# A nanobody interface with a DUF596 protein

The starting design is a nanobody (VHH) that sits against a DUF596 domain-containing protein from Enterobacterales, using all three CDRs and part of its framework. Every structure and binding effect described here is predicted by computation, and none is measured.

Target sequence: MLTEQQYMERKDTLEGLSMGNLWKNIDPDSVDGRKTLSFDEEKDIFLWFLHQLLSDGTARLASNDVFLPGTVEEQINNFKNVFPKNQDEMDAGAFDGYWFLTEKCPGGIVWIHEDGYQDWT

Starting nanobody: QVQLQESGGGLVQPGGSLRLSCAASGFTFSNYIDSWVRQAPGEGREWVSSIRSSDGSTYYADSVKGRFTIARDNVKNTLYLLMDSLKSDDTAVYYCARIDEDRWKYVSWGQGTQVTVSS

Structure prediction before any mutation:
């Protein structure tokens, strides 16, 4: 997984992105948008990164304009349980990241700024 | 806010062709993906095709590859779906929709145009 310094750099770089764009940009070593990681490796980094953002208060998850209930661990476990198992499921019959536009995605990301301002993506 | 309006639907025999149009008006942003999505009676919505504004990349569902062509006329601000070799399974209401690529959300839908393929 990422070092603390790498996490802080990625957090700053990716701030403001919606969930689908976060997924598409999670690989720090992409060249010209080409992925260097397997689906499972990218999934693990994505879910880890999301977990860190929720745990340190940088972000919260929401659906239908309402923050998701439960602890961070419960929300992350729910995401893990429904997350696509492979690239074909992530594409959801369309293109990379389309799954995040479907009803199966539990929620989107809300970025929480130091002054309490909320960026609802 | 972008407004989308479809036209060009109708009744056609199997093997026939149709061209759907989707006129866009109103405020627009620079990074979007325009899509065609269809819904047959009693079914959920099925994604058909998309075109990315930034680089012109096109995407097609397996069920329509080789038969349908998506295109965009940026001067007329109009999205097209050229449908050839139509089958009864293509019968549906066809919607155009716009995805904000920066927010990764559908931000506008048309009201739909009916395509019926029947002998």
């Amino acid at each position: 997984m990422l070092t603390e310094q790498q996490y802080m750099e990625r957090k700053d770089t990716l701030e403001g992105l919606s969930m689908g764009n976060l997924w598409k940009n999670i690989d720090p070593d992409s060249v010209d948008g080409r992925k260097t990681l397997s689906f499972d490796e990218e999934k693990d980094i994505f879910l880890w990164f999301l977990h860190q953002l929720l745990s340190d208060g940088t972000a919260r998850l929401a659906s239908n304009d309402v923050f998701l209930p439960g602890t961070v661990e419960e929300q992350i476990n729910n995401f893990k349980n429904v997350f696509p198992k492979n690239q074909d499921e992530m594409d959801a019959g369309a293109f990379d990241g389309y799954w995040f536009l479907t009803e199966k995605c539990p929620g989107g990301i809300v970025w929480i700024h130091e002054d309490g301002y909320q960026d609802w993506t | 806010q972008v407004q989308l309006q479809e036209s060009g639907g109708g009744l056609v025999q199997p093997g026939g062709s149709l061209r759907l149009s989707c006129a866009a008006s109103g405020f627009t942003f620079s990074n979007y993906i325009d899509s065609w999505v269809r819904q047959a009676p009693g079914e959920g919505r099925e994604w058909v095709s998309s075109i990315r504004s930034s680089d012109g990349s096109t995407y097609y569902a397996d069920s329509v590859k080789g038969r349908f062509t998506i295109a965009r006329d940026n001067v007329k601000n109009t999205l097209y779906l050229l449908m050839d070799s139509l089958k009864s399974d293509d019968t549906a209401v066809y919607y155009c929709a716009r995805i904000d690529e920066d927010r990764w959300k559908y931000v506008s839908w048309g009201q739909g145009t009916q395509v019926t393929v029947s002998s």

Numbering runs sequentially along each chain and follows no antibody scheme. In CDR3, binder W104 nestles among target G20, K24, F95, G97 and L101, while binder residues 101 to 103 make backbone hydrogen bonds to target S18 or N21. Binder K105 meets target T121, and binder Y106 hydrogen-bonds to target Y98.

Binder I33, W47 and Y59 gather around target F95, and binder I99 rests on target L101. Binder R52 lies close to another positive charge, target K24.

## CDR3 and the nearby CDR2 surface

The first variant combines S to R at position 50 with D to H at position 102, and the result is a large predicted loss. Binder S50 only grazes target F95, and binder D102 bonds through its backbone to target N21. Arginine may be awkward beside that hydrophobic surface, but the variant cannot be placed reliably, so this is conjecture.

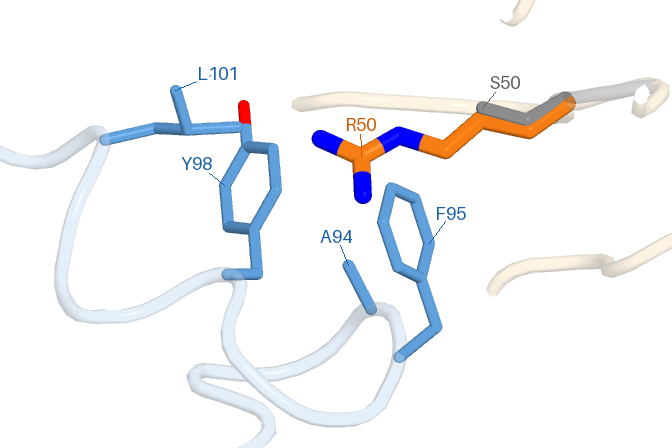
S to R at position 50, overlaid on the starting pose, with the old side chain gray, the new one orange, and target A94, F95, Y98 and L101 blue. Here and below, any dashes link polar atoms that lie close in one sampled model; the discussion ignores those that don't recur across predictions.

With D to R at position 102 and K to N at position 105, predicted affinity is lower. Binder K105 lies against target T121 and hydrogen-bonds to its backbone. The shorter asparagine may not reach as far, although the new geometry is uncertain.

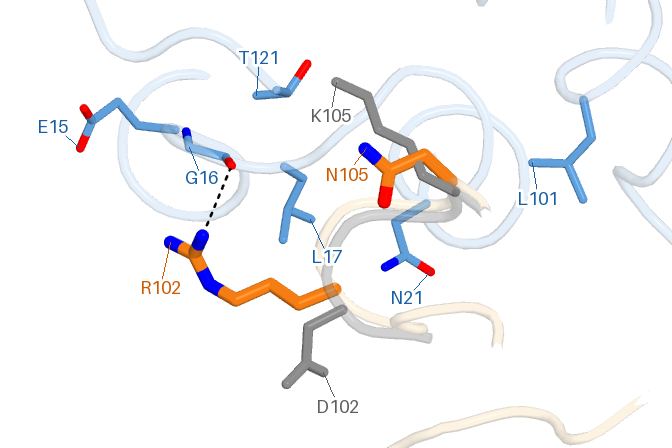
D to R at position 102 and K to N at position 105, near target E15, N21, L101 and T121.

Pairing R to Y at position 103 with K to S at position 105 gives a large predicted loss. The original residues engage target S18 and T121, respectively. Tyrosine could in principle keep the backbone bond to target S18, but there is no dependable structure to show what survives.

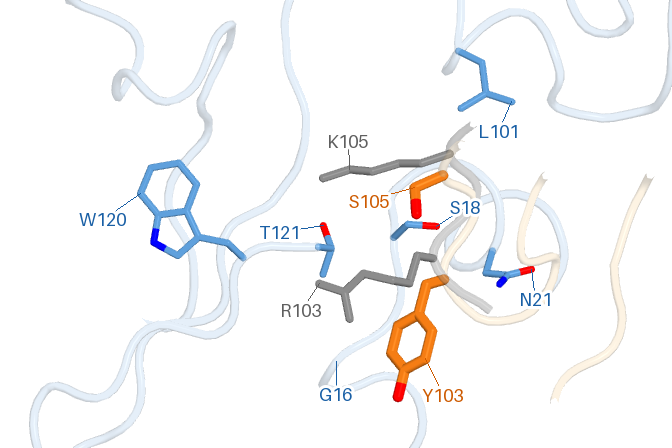
R to Y at position 103 and K to S at position 105, near target S18, N21, W120 and T121.

A variant with E to I at position 101 and Y to M at position 106 is predicted to bind much more weakly. Its placement is unclear, as is the fate of the backbone bond from position 101 to target N21. Methionine lacks the ring and hydroxyl that binder Y106 presents to target Y98, which may contribute.

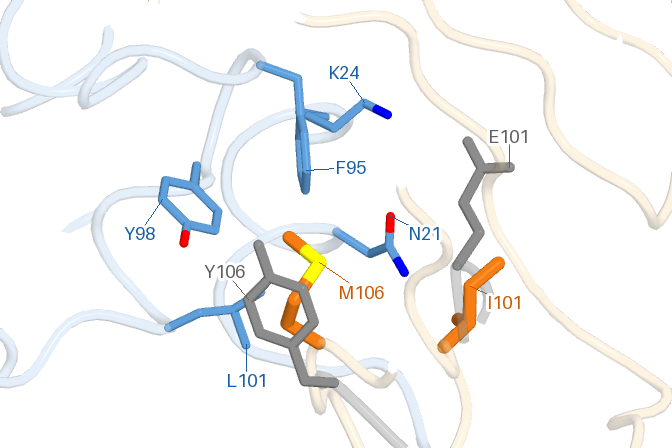
E to I at position 101 and Y to M at position 106, near target N21, K24 and Y98.

## CDR2 and the surface around target F95

Replacing S with M at position 50 and Y with V at position 59 brings a predicted gain, and both replacements carry forward in the best design so far. Where serine only brushes target F95, the longer, nonpolar methionine reaches target L101. Valine keeps tyrosine's contact with target F95 and adds target A92.

The nanobody also shifts. Its W47 leaves target G93, A94 and F95 to lie against target T102 and form a backbone hydrogen bond to target E103, while its R52 gains a bond to the backbone of target A94. The pair plausibly fits this hydrophobic patch better, though neither replacement can be credited alone.

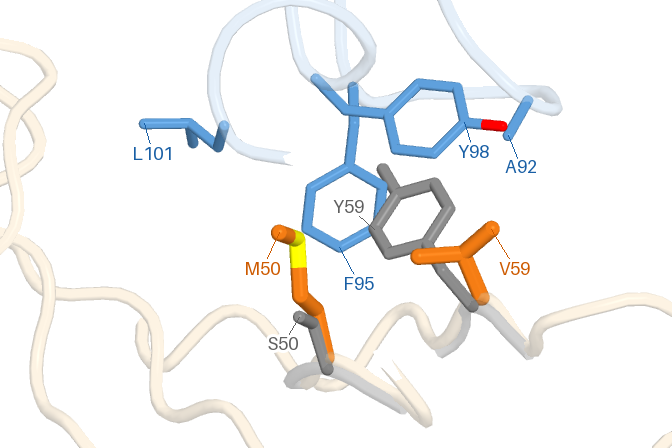
S to M at position 50 and Y to V at position 59, with the earlier binder overlaid on the new pose, near target A92, F95, Y98 and L101.

From this design, R to I at position 52 plus S to I at position 57 makes predicted affinity much lower. Both old residues touch target F95, and the arginine also bonds to target A94, whereas neither isoleucine holds a lasting contact. The binder moves and its M50 loses target L101, so extra hydrophobicity does not appear to be enough.

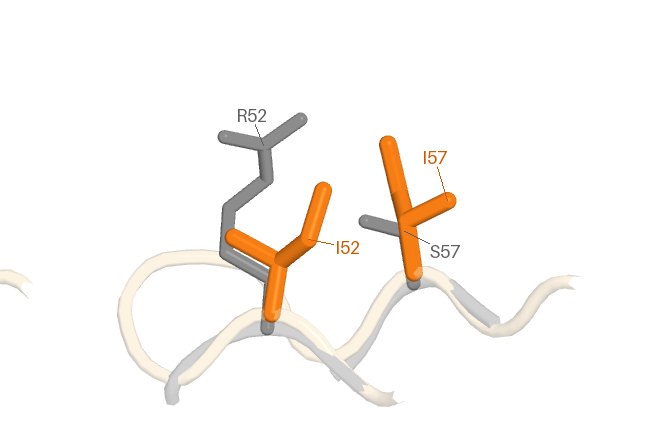
R to I at position 52 and S to I at position 57, with no target residue near enough to draw.

## CDR3 and CDR2 across the interface

Changing W to T at position 104 and Y to F at position 106 causes a large predicted loss. In the best design so far, binder W104 and Y106 hydrogen-bond to the backbones of target G97 and L101, respectively. No trustworthy arrangement emerges for the variant, but threonine cannot fill an indole's space, and phenylalanine has no hydroxyl to donate a bond.

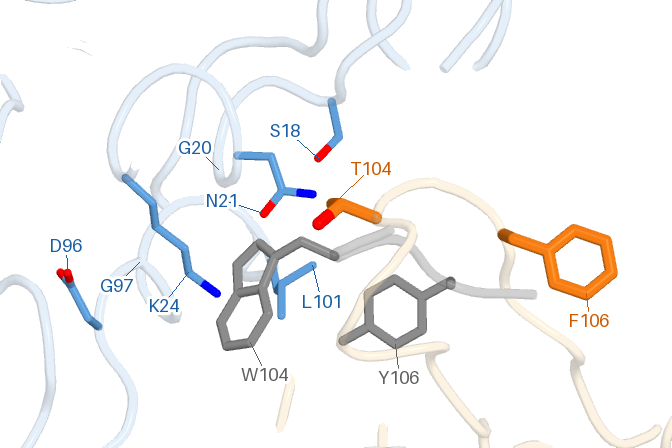
W to T at position 104 and Y to F at position 106, overlaid on the earlier pose near target G20, K24, G97 and L101.

Next come M back to S at position 50 and D to E at position 102, and predicted affinity is far lower. Serine gives up target L101, and the backbone bond at position 102 switches from target N21 to S18. Binder W47 returns to its starting neighbors, suggesting that methionine helps hold the shifted pose.

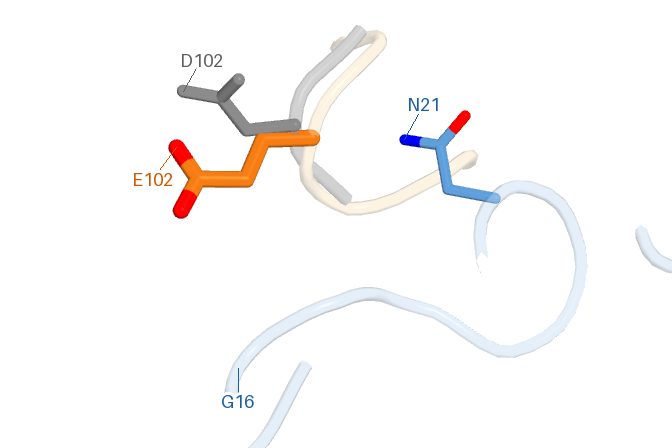
D to E at position 102, with the earlier binder overlaid on the new pose, near target G16 and N21.

With R to G at position 52 and W to M at position 104, the nanobody is predicted to bind more weakly. Glycine loses arginine's hold on target A94 and F95. Methionine still fits against target G20, K24 and G97, perhaps as a partial stand-in for tryptophan, but lacks its hydrogen bonds and its contact with target L101. The pose shifts too.

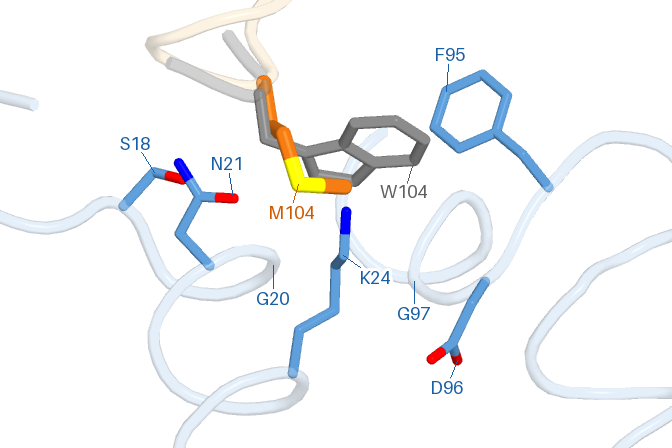
W to M at position 104, among target G20, N21, K24, F95 and G97.

R to K at position 52 together with R to W at position 103 produces a large predicted loss. Lysine retains the contacts with target A94 and F95, and tryptophan retains the backbone bonds to target S18 and N21. The contacts do not explain this result.

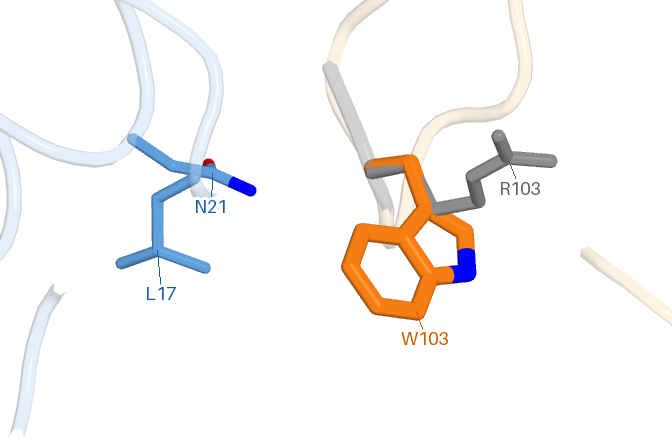
R to W at position 103, beside target L17 and N21.

Predicted affinity is much lower with M to I at position 50 and D to S at position 102. The old residues contact target L101 and N21, respectively, and the new contacts are unresolved. Isoleucine is shorter than methionine and branches near the backbone, so shape may matter, but the serine could equally be responsible.

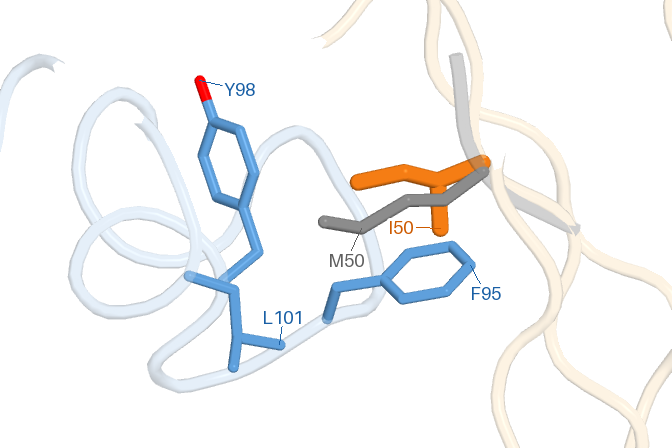
M to I at position 50, overlaid on the earlier pose near target F95, Y98 and L101.

The variant with K to R at position 105 and Y to S at position 106 is predicted to bind far more weakly. Arginine preserves the charge of the lysine beside target T121, while serine is probably too small to reach target L101 as tyrosine does. The modelled complex is too uncertain to confirm this.

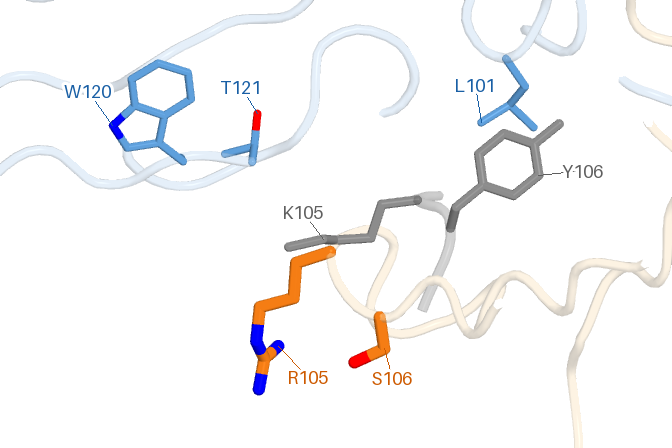
K to R at position 105 and Y to S at position 106, overlaid on the earlier pose near target L101, W120 and T121.

V back to Y at position 59, combined with K to N at position 105, yields a large predicted loss. Tyrosine keeps target F95 but trades target A92 for A94, and asparagine only skims target L101 and T121. Elsewhere, binder M50 loses target L101, and binder W47 loses target T102 and E103. The bulky ring may be a poor match for that arrangement.

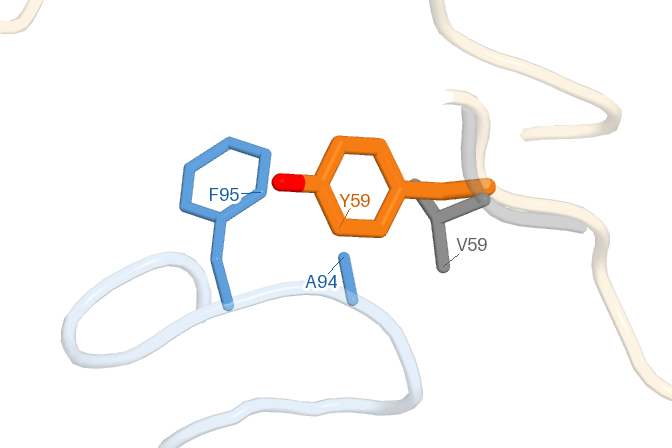
V to Y at position 59, with the earlier binder overlaid on the new pose, near target A94 and F95.

When M to S at position 50 accompanies R to Y at position 103, predicted affinity is far lower. Serine presumably forfeits methionine's contact with target L101. Whether position 103 keeps its bonds to target S18 and N21 is unknown, because the variant has no well-defined placement.

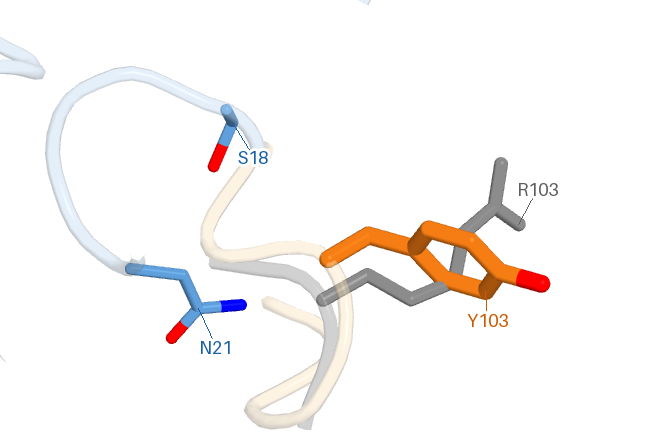
R to Y at position 103, beside target S18 and N21.

R to D at position 52 with K to R at position 105 also gives a large predicted loss. Aspartate cannot donate arginine's hydrogen bond to the backbone of target A94, which is one possible cause. The binding geometry is in doubt, including any contact between position 105 and target T121.

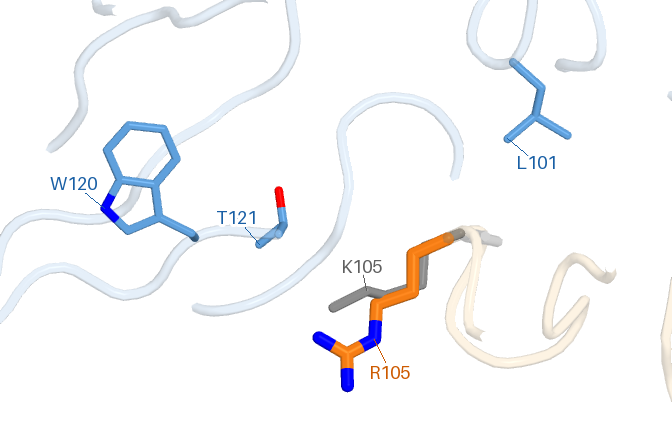
K to R at position 105, overlaid on the earlier pose near target L101, W120 and T121.

With V to I at position 59 and K to N at position 105, the nanobody is predicted to bind much more tightly, and both replacements are kept. Isoleucine, one carbon larger than valine, retains target A92 and F95 and reaches target Y98, while binder M50 adds target F95. Asparagine makes only glancing contact with target L101 and T121.

The earlier variant with Y59 and N105 differs from this one only at position 59, so the predictions clearly prefer isoleucine to tyrosine there. Fuller packing may also explain the gain over valine, but asparagine's share is not isolated.

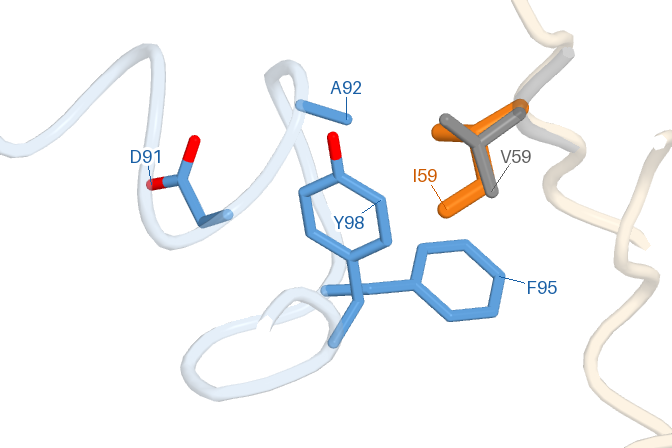
V to I at position 59, near target D91, A92, F95 and Y98.

## The whole interface

The best design overall carries S to M at position 50, Y to I at position 59 and K to N at position 105, for a large predicted gain over the start.

Final nanobody: QVQLQESGGGLVQPGGSLRLSCAASGFTFSNYIDSWVRQAPGEGREWVSMIRSSDGSTIYADSVKGRFTIARDNVKNTLYLLMDSLKSDDTAVYYCARIDEDRWNYVSWGQGTQVTVSS

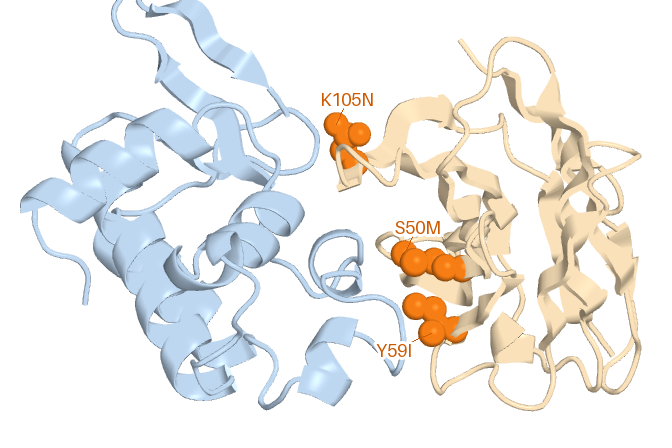
The final complex, with the target pale blue, the binder pale orange and the side chains that differ from the start as orange spheres.

The predictions favor a binder that covers target F95, Y98 and L101 with well-fitted nonpolar side chains: a long, flexible methionine at position 50 and an isoleucine at 59, supported by binder I33, W47 and I99. They also favor keeping binder R52, W104 and Y106, which combine packing with hydrogen bonds to the target backbone. Binder D102 and R103 bond through their own backbones, yet every variant replacing either has lower predicted affinity. Position 105 can do without a positive charge.

The choices to avoid appear to be serine, arginine or isoleucine at position 50, tyrosine at 59, smaller side chains at 104 and 106, and replacing R52. Because the replacements come in pairs, most of these single-position preferences remain inferences.